Scientist: This site on the ribosome maturation factor RimM, from an Acidobacteriota bacterium, mixes greasy side chains with charged ones and exposed backbone. How does a minibinder cover it while compensating polar groups for the water they lose?

The target sequence is: MDLFVSVAHIIKTRGVKGEVVADLLTDFPKRFASVRSVRILRGDQVFEETLEKHWFHRGRVILKFQGRETPETAAPLVGGYVQVPEEERFVPPRNTYYHSDLIGCRVEEDGQLLGVVTGIFESGPDHANLVVETRGGNEVMIPLVKQFVKKVDIGGKIIRIKSLPGLFEANG

The 67-residue starting binder is: QRESREEREEREERNSRYRPVKLKNPTKEVLLIMLRITLKYYKRKGMTNSEPIKDIKYLMRVVSQKQ

Computed backbone of the complex, before any changes:
């Protein structure tokens, strides 16, 4: 069963050719370039649309859907949430990860399982830390920085770290 | 009309689930500053549990000793 993620919220029509204006709900708006089919959820109504064009203007996104050629034909979409399947959600840039992708990853060093990520702790802007539950049930905090985190494999659910002797062995 | 406590908590959990974080590559000095901020934040939240605080202090020592 597919889950959906909202990436924009349509707030009004624009112009005379069926364009709509939407508020962005994603931190990765440039990924609209790879979107073709979307689901639009408006109350209990579901529309399946093909995205023809998009562009950004004054912090919002303008969208044009196939077949929606006038304000009248675009108006039913106003108030709707533009959605994509979760597995097709906007992929982050390099070295950028969603909380949900990191949580559940196994944390390893040299092939040895040290623990599992149970949460992300943000102590300030750009100050993210992995919260790792060790095999003994203790909690270890690891800054999300290349000095300690050497590989993040979201597909494999594995994070490889280095240079943390003793932090994970206290409960052994 | 007003959002309940449970509804607010659920919304905030959903929003954090899709919030991105970056794997940074800071300088030694910046990393030490990040660790100090994390330590202070942890103490302020009343999480004086020795494990997390000891972990951060250990990491600060490791970073300070690297070239």
């Amino acid at each position: 069963m597919d889950l959906f993620v909202s990436v924009a919220h349509i707030i009004k029509t624009r112009g005379v050719k069926g364009e709509v204006v939407a508020d962005l709900l994603t931190d990765f708006p440039k990924r609209f370039a790879s979107v073709r089919s979307v689901r639009i959820l408006r109350g209990d109504q579901v529309f399946e649309e093909t995205l023809e064009k998009h562009w950004f203007h004054r912090g919002r996104v303008i969208l044009k859907f196939q077949g929606r050629e006038t304000p009248e034909t675009a108006a039913p979409l106003v108030g709707g949430y533009v959605q994509v399947p979760e597995e097709e959600r906007f992929v982050p840039p390099r070295n950028t990860y969603y909380h949900s992708d990191l949580i559940g990853c196994r944390v390893e060093e040299d092939g040895q399982l040290l623990g599992v990520v149970t949460g992300i702790f943000e102590s300030g802007p750009d100050h993210a830390n992995l919260v790792v539950e060790t095999r003994g049930g203790n909690e270890v905090m690891i800054p999300l920085v290349k000095q300690f985190v050497k590989k993040v494999d979201i597909g494999g659910k594995i994070i490889r770290i280095k240079s943390l002797p003793g932090l994970f062995e206290a409960n052994g | 009309q007003r959002e309940s406590r449970e509804e607010r908590e659920e919304r905030e959990e959903r929003n954090s689930r899709y919030r991105p974080v970056k794997l940074k590559n800071p300088t030694k000095e910046v990393l030490l500053i990040m660790l100090r901020i994390t330590l202070k934040y942890y103490k302020r939240k009343g999480m004086t549990n020795s494990e997390p605080i000891k972990d951060i202090k250990y990491l600060m020592r490791v970073v300070s000793q690297k070239q």

Colleague: The binder lays a short strand and loop along the target's backbone, with its first helix near target Tyr98 and its other two over a patch around target Phe121, Met141 and Phe148. All structures and binding effects here are computed predictions, not laboratory measurements. Each step mutates the running best, initially this starting binder.

Scientist: With R17A, Y58G and L59K, would the binder hold the target more firmly?

Colleague: No, far less firmly in the prediction, so they are dropped. Binder Arg17 had a backbone hydrogen bond with target Ser100, while Tyr58 and Leu59 in helix 3 covered target Leu167, Pro143 and Phe148. No reliable bound arrangement emerges. Losing a ring and putting a charge against a greasy surface are plausible causes, but neither is isolated.

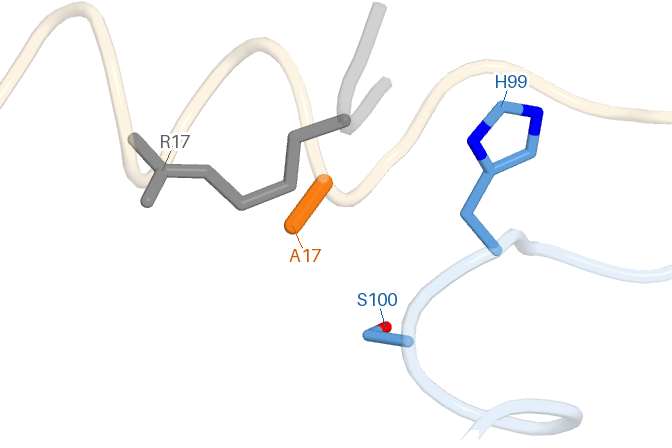
R17A beside target His99 and Ser100, with the old side chain gray, the new one orange and target residues blue. The close-ups each come from a single predicted structure, whose polar contacts are dashed; the text goes by what most predictions agree on, which may be fewer bonds.

Scientist: Should I expect L23Y with T38L to boost binding?

Colleague: No, expect essentially no change, and the starting binder stays. In the binder's loop, Tyr23 keeps leucine's contacts, reaches target Tyr97 and Val152, and hydrogen-bonds to the backbone of target Val149. In helix 2, binder Leu38 trades a hydrogen bond to target Ser123 for packing against target Asn129, Met141 and Pro143. Gains and losses may cancel.

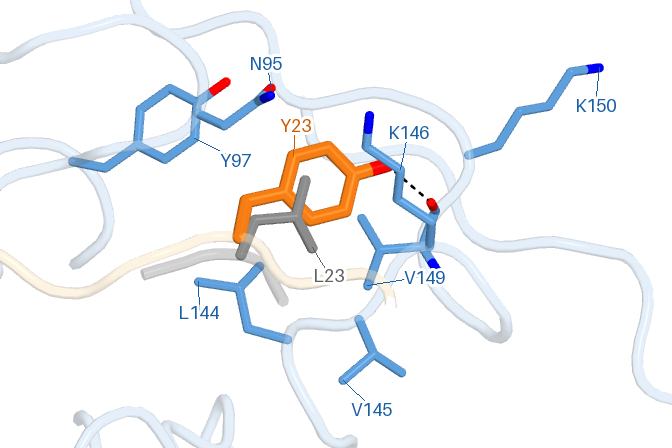
L23Y among target Asn95, Tyr97, Leu144 and Val149.

Scientist: Is binding lower or higher after R19H, P20K and V21Q?

Colleague: Lower, as modelled, so none is kept. Binder Arg19's salt bridge with target Glu122 becomes a hydrogen bond from histidine. On the binder's strand, position 20 moves from target Asp27 and Phe28 toward Tyr97 and Tyr98, while Gln21 hydrogen-bonds to target His99 and Glu122. The new polar contacts may not repay the cost of shedding water.

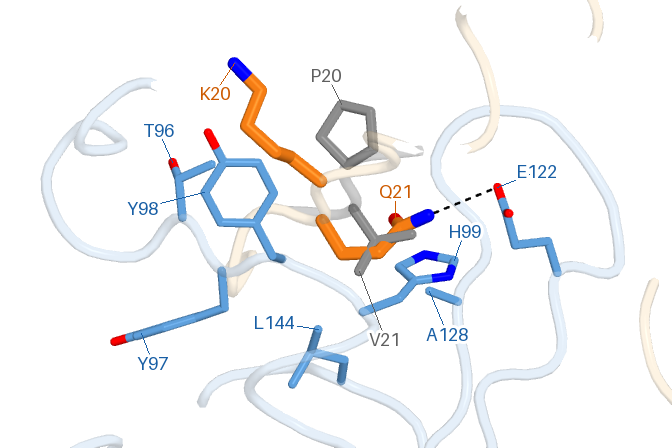
V21Q and P20K near target Tyr97, Tyr98, His99 and Glu122.

Scientist: Does P26Y with I56M favour or disfavour binding?

Colleague: The pair is predicted to disfavour it and is discarded. Binder Pro26, in the loop, rested against target Val145 and Gln147. Tyrosine adds a hydrogen bond to target Asp126's backbone but loses the Gln147 packing. In helix 3, binder Met56 meets target Met141 as isoleucine did. Proline's rigidity may be missed.

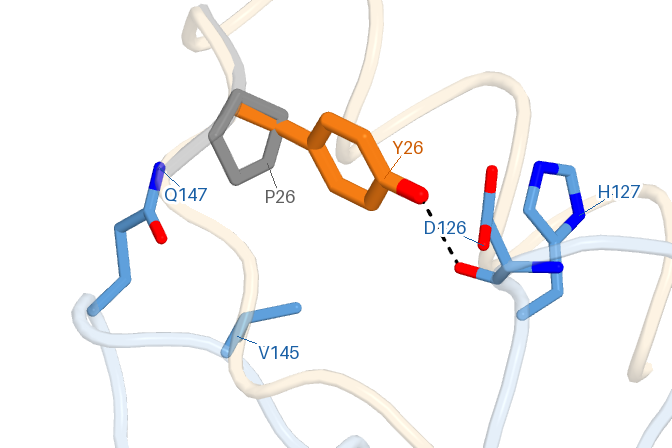
P26Y with target Asp126, Val145 and Gln147.

Scientist: Would K22L, L23I and K66H leave it binding any differently from the running best?

Colleague: Yes, far more weakly by prediction, so they go. Binder Lys22 lay against target Thr96, binder Leu23 nestled among target Leu144, Val145 and Val149, and binder Lys66 only grazed the surface. The mutant cannot be placed with confidence, so there are no new contacts to explain the loss.

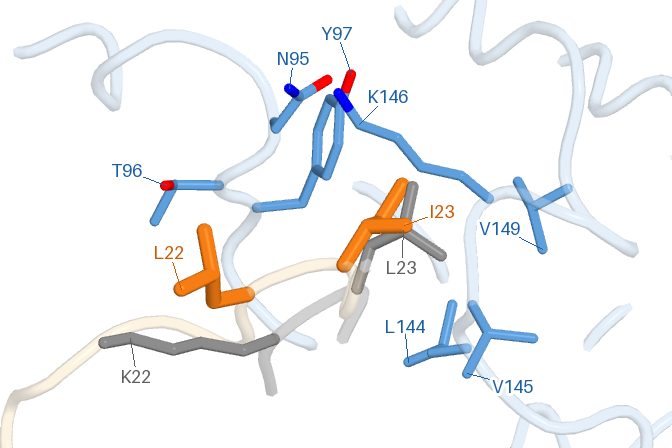
L23I and K22L near target Asn95, Thr96, Leu144 and Val149.

Scientist: Would S16N, K22I and L35W give a firmer hold?

Colleague: No, a much looser one is predicted, with no trustworthy placement, and the running best stands. Binder Ser16 and Leu35 only brushed target His99 and Pro143 respectively, and binder Lys22 touched target Thr96. Tryptophan might crowd helix 2, though isoleucine on the strand could also be responsible.

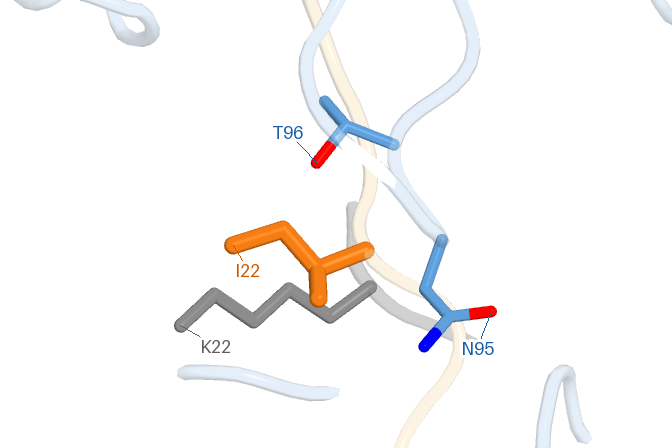
K22I beside target Asn95 and Thr96.

Scientist: Is a boost likely from P20T and Y58A?

Colleague: No, expect a decline, so neither stays. Binder Thr20 adds hydrogen bonds to target Asp27, which proline only leaned on. Binder Ala58, however, loses tyrosine's packing with target Leu167 and its bond to target Pro165's backbone. The binder shifts, and its Thr38 and Tyr42 leave target Phe121. Those losses may outweigh the gain.

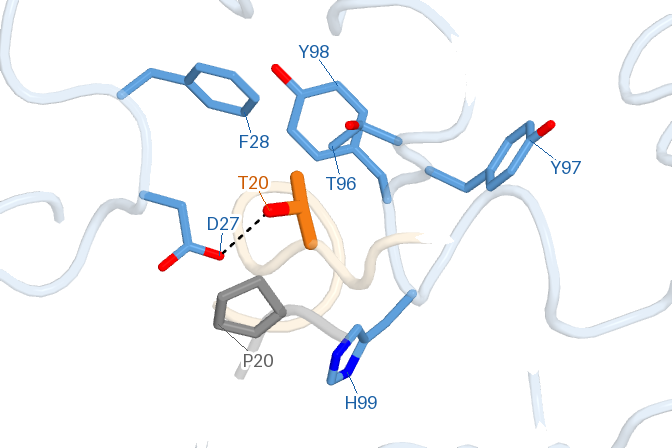
P20T among target Asp27, Phe28, Thr96 and Tyr98.

Scientist: After K24V and V62T, is binding lower or higher?

Colleague: Neither; it is predicted to be essentially the same, and the pair is not adopted. Binder Val24 keeps lysine's backbone hydrogen bonds with target Leu144 and Lys146, which suggests that backbone matters most at this loop position. Binder Val62 hardly reached target Ser163, and threonine makes no lasting contact.

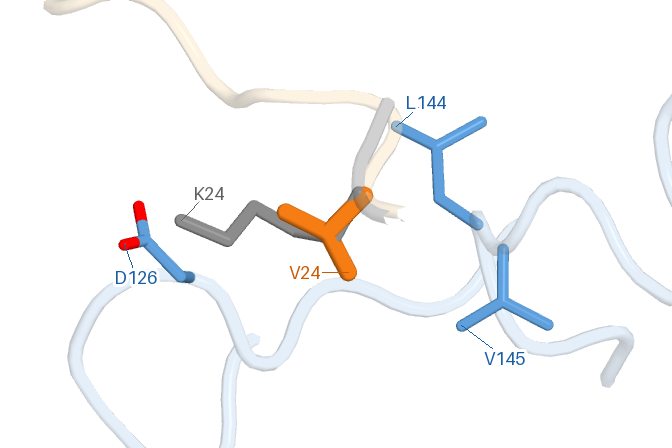
K24V beside target Asp126, Leu144 and Val145.

Scientist: Do D55S and L59M work for or against binding?

Colleague: For it, in the prediction, and both enter the running best. In helix 3, binder Asp55 lay against target Val140 and Leu167; serine keeps Val140 and hydrogen-bonds to target Met141's backbone. Binder Met59 retains leucine's contacts with target Pro143 and Phe148 and adds Ile142 and Leu164. Less charge and a longer, flexible side chain plausibly suit this greasy patch, though their shares cannot be separated.

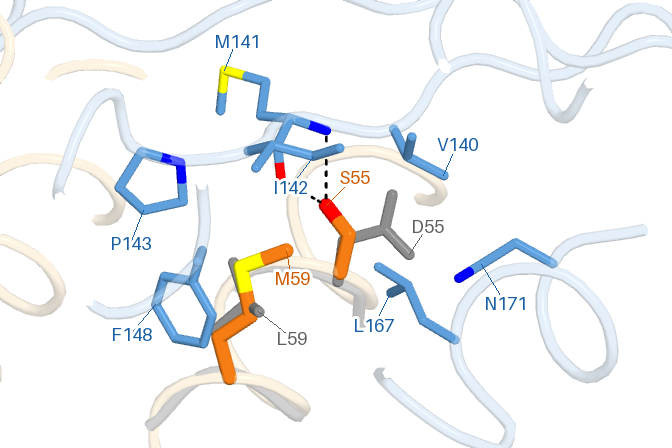
L59M and D55S against target Val140, Met141, Ile142, Pro143 and Phe148.

Scientist: Would K22I with L31D bind any differently from that new running best?

Colleague: Yes, far more weakly as computed, so it is set aside. Binder Lys22 made only glancing contacts, but Leu31 in helix 2 covered target Val145, Gln147 and Phe148. No dependable complex results. Burying aspartate there is probably costly, although K22I also appeared in an earlier large decline.

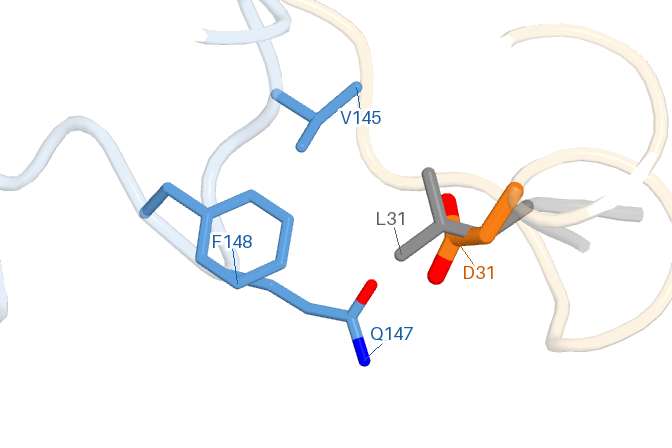
L31D near target Val145, Gln147 and Phe148.

Scientist: With L35P and I56A, would it hold on more firmly?

Colleague: No, the predicted hold is far weaker, and both are dropped. Binder Leu35 and Ile56 sat against target Pro143 and Met141 respectively, and the mutant's position is uncertain. Proline may disrupt helix 2, while alanine removes hydrophobic bulk from helix 3.

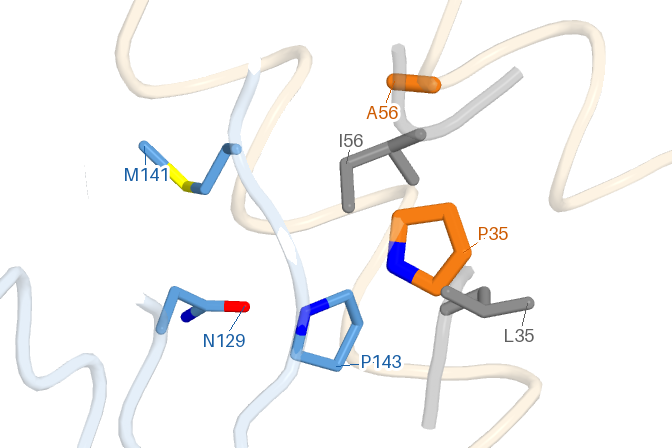
I56A and L35P near target Asn129, Met141 and Pro143.

Scientist: Should I expect K22G and N25S to strengthen binding?

Colleague: No, expect about the same, with the running best unchanged. Binder position 22 skims target Asn95 and Thr96 as either residue, and binder Ser25 loosens asparagine's contact with target Lys146. Neither original side chain seems essential.

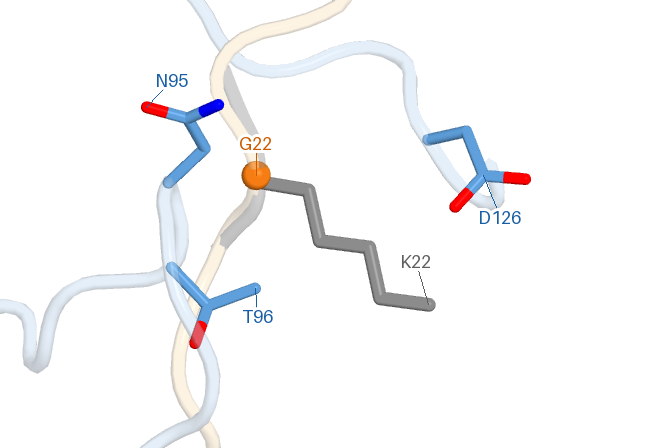
K22G near target Asn95, Thr96 and Asp126.

Scientist: Is binding lower or higher with V21T, L23S and N49H?

Colleague: Lower, by prediction, so they are not kept. Binder Thr21 and Ser23 preserve the backbone bonds to target Tyr97 and Asn95. But the first loses packing with target Glu122 and Leu144, and the second keeps only Leu144 of its packing partners. Binder position 49 is peripheral either way. Backbone pairing apparently needs nonpolar side chains alongside it.

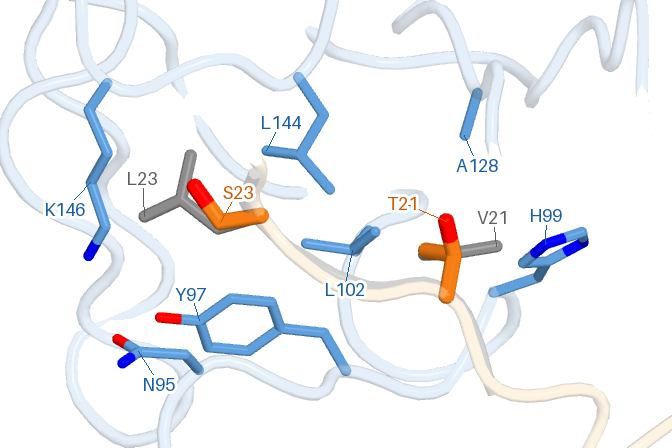
V21T and L23S among target Asn95, Tyr97, Ala128 and Leu144.

Scientist: Does R17P favour or disfavour binding?

Colleague: It does neither in the model, and arginine stays. In helix 1, binder Arg17 had a salt bridge with target Glu86 and backbone bonds to target Ser100. Proline loses these and only grazes target His99. Binder Tyr18 gains contacts with target Pro29 and Phe56, which might compensate.

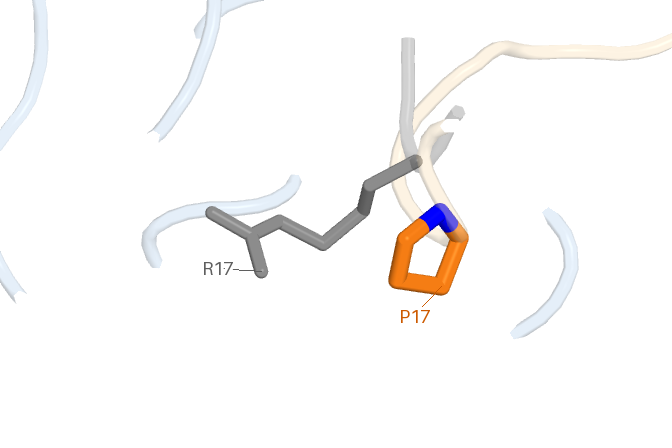
R17P with the old binder laid onto the new pose, and no target residue close enough to draw.

Scientist: Would T38Y make any difference to binding?

Colleague: Yes, it is predicted to weaken it, and is discarded. Binder Thr38 touched target Phe121 and hydrogen-bonded to target Ser123. Tyrosine gives up both interactions while reaching target His127, Asn129 and Pro143. Meanwhile binder Leu35 loses target Pro143, and binder Ser55 and Ile56 lose their interactions with target Met141. The large ring may push its neighbours off the patch.

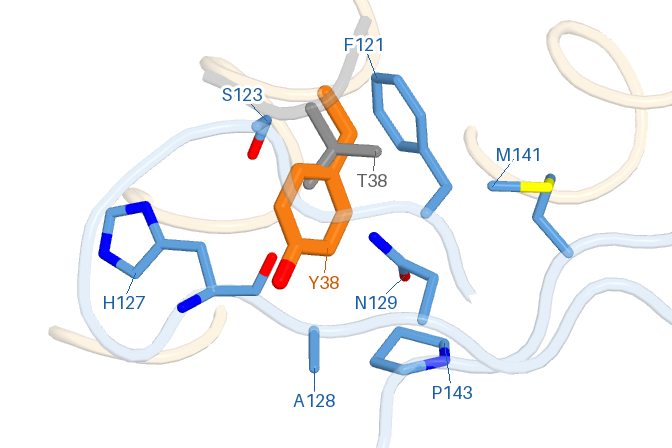
T38Y among target Phe121, Ser123, His127, Asn129 and Pro143.

Scientist: Would T38L alone give a firmer hold?

Colleague: Yes, a firmer one is predicted, and it joins the running best. Binder Leu38 forfeits the bond to target Ser123, keeps target Phe121, and adds Asn129, Met141 and Pro143. A medium-sized nonpolar side chain seems to fit here. The same mutation brought no gain alongside L23Y, before helix 3 changed, so its benefit may depend on context.

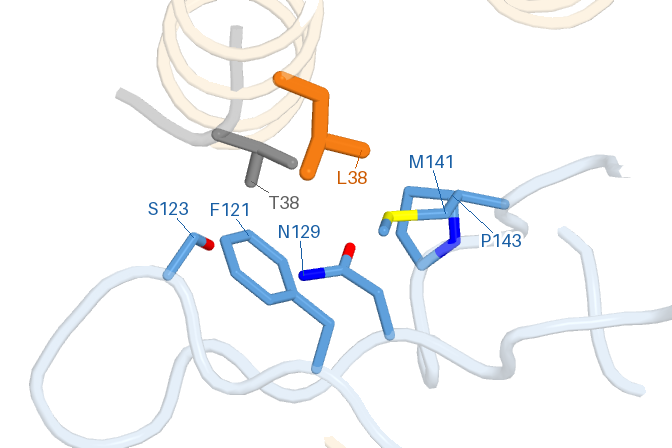
T38L against target Phe121, Asn129, Met141 and Pro143.

Scientist: Should I expect a boost from E13R, P20L and K24V?

Colleague: Yes, a boost is predicted, and all three are carried forward. Binder Leu20 settles against target Thr96, Tyr97 and Tyr98, which proline only brushed. Binder Val24 keeps its backbone bonds but leaves target Asp126, and binder Arg13, like the glutamate before it, has no stable contact. Elsewhere, helix 1 gains contacts with target Val5, Asp27 and Tyr81. The leucine is a tempting explanation, but nothing isolates it.

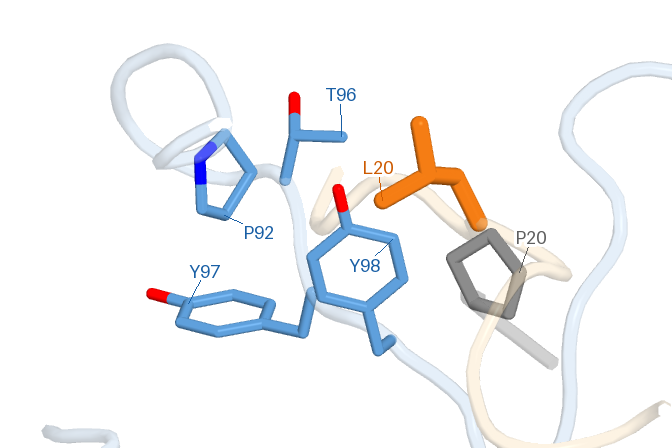
P20L by target Thr96, Tyr97 and Tyr98, with the old binder laid onto the new pose.

Scientist: Is binding lower or higher after N15R, Y18D and Y41A?

Colleague: Lower, as computed, so the running best stands. Binder Arg15 loses asparagine's contacts with target Asp27 and Phe28. Binder Asp18 touches target Tyr98, whereas tyrosine met Glu87 and Arg89, and binder Ala41 keeps target Phe121 but loses Met141. The binder shifts and helix 1 sheds further contacts, which may account for the decline.

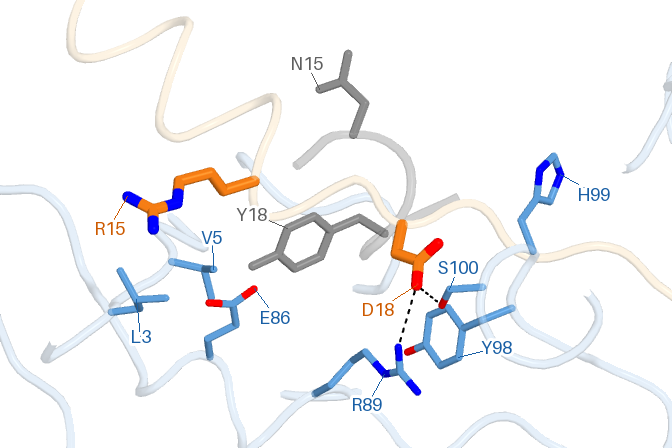
Y18D and N15R near target Glu86, Arg89 and Tyr98, with the old binder laid onto the new pose.

Scientist: Which design is best overall?

Colleague: The one carrying E13R, P20L, K24V, T38L, D55S and L59M. It is predicted to bind far better than the start, with a confidently modelled interface.

Its sequence is: QRESREEREERERRNSRYRLVKLVNPTKEVLLIMLRILLKYYKRKGMTNSEPIKSIKYMMRVVSQKQ

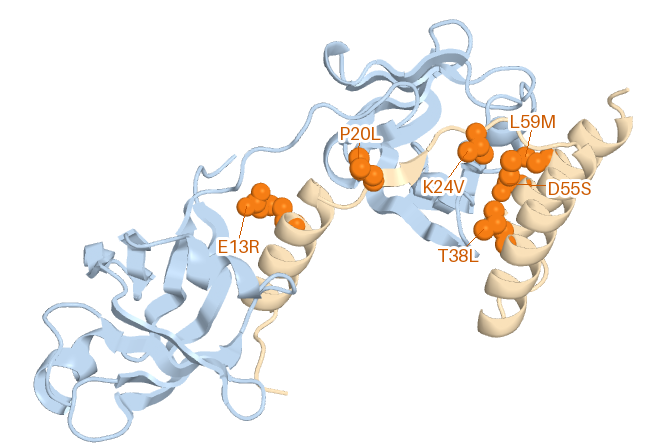
The whole final complex, with the target pale blue, the binder pale orange and side chains that differ from the start as orange spheres.

Scientist: So what does this target want from a binder?

Colleague: The predictions favour a strand and loop whose backbone, at binder positions 21, 23 and 24, pairs with target Tyr97, Asn95, Leu144 and Lys146, supported by nonpolar side chains such as binder Leu20, Val21 and Leu23. They also favour hydrophobic cover over target Phe121, Met141, Pro143 and Phe148, supplied by binder Leu31, Leu35, Leu38, Tyr41 and Met59, with a small neutral residue at 55. At the edges, binder Tyr58 covers target Leu167, and binder Asn15 and Tyr18 appear to steady helix 1.

Leucine at binder position 38 is the only gain shown in isolation; the other preferences are inferred from grouped mutations. The predictions argue against tyrosine at 38, charge at 31 or 59, small polar residues at 21 and 23, proline or tryptophan at 35, and stripping the ring from 58. Added hydrogen bonds do not seem to make up for lost packing on this surface.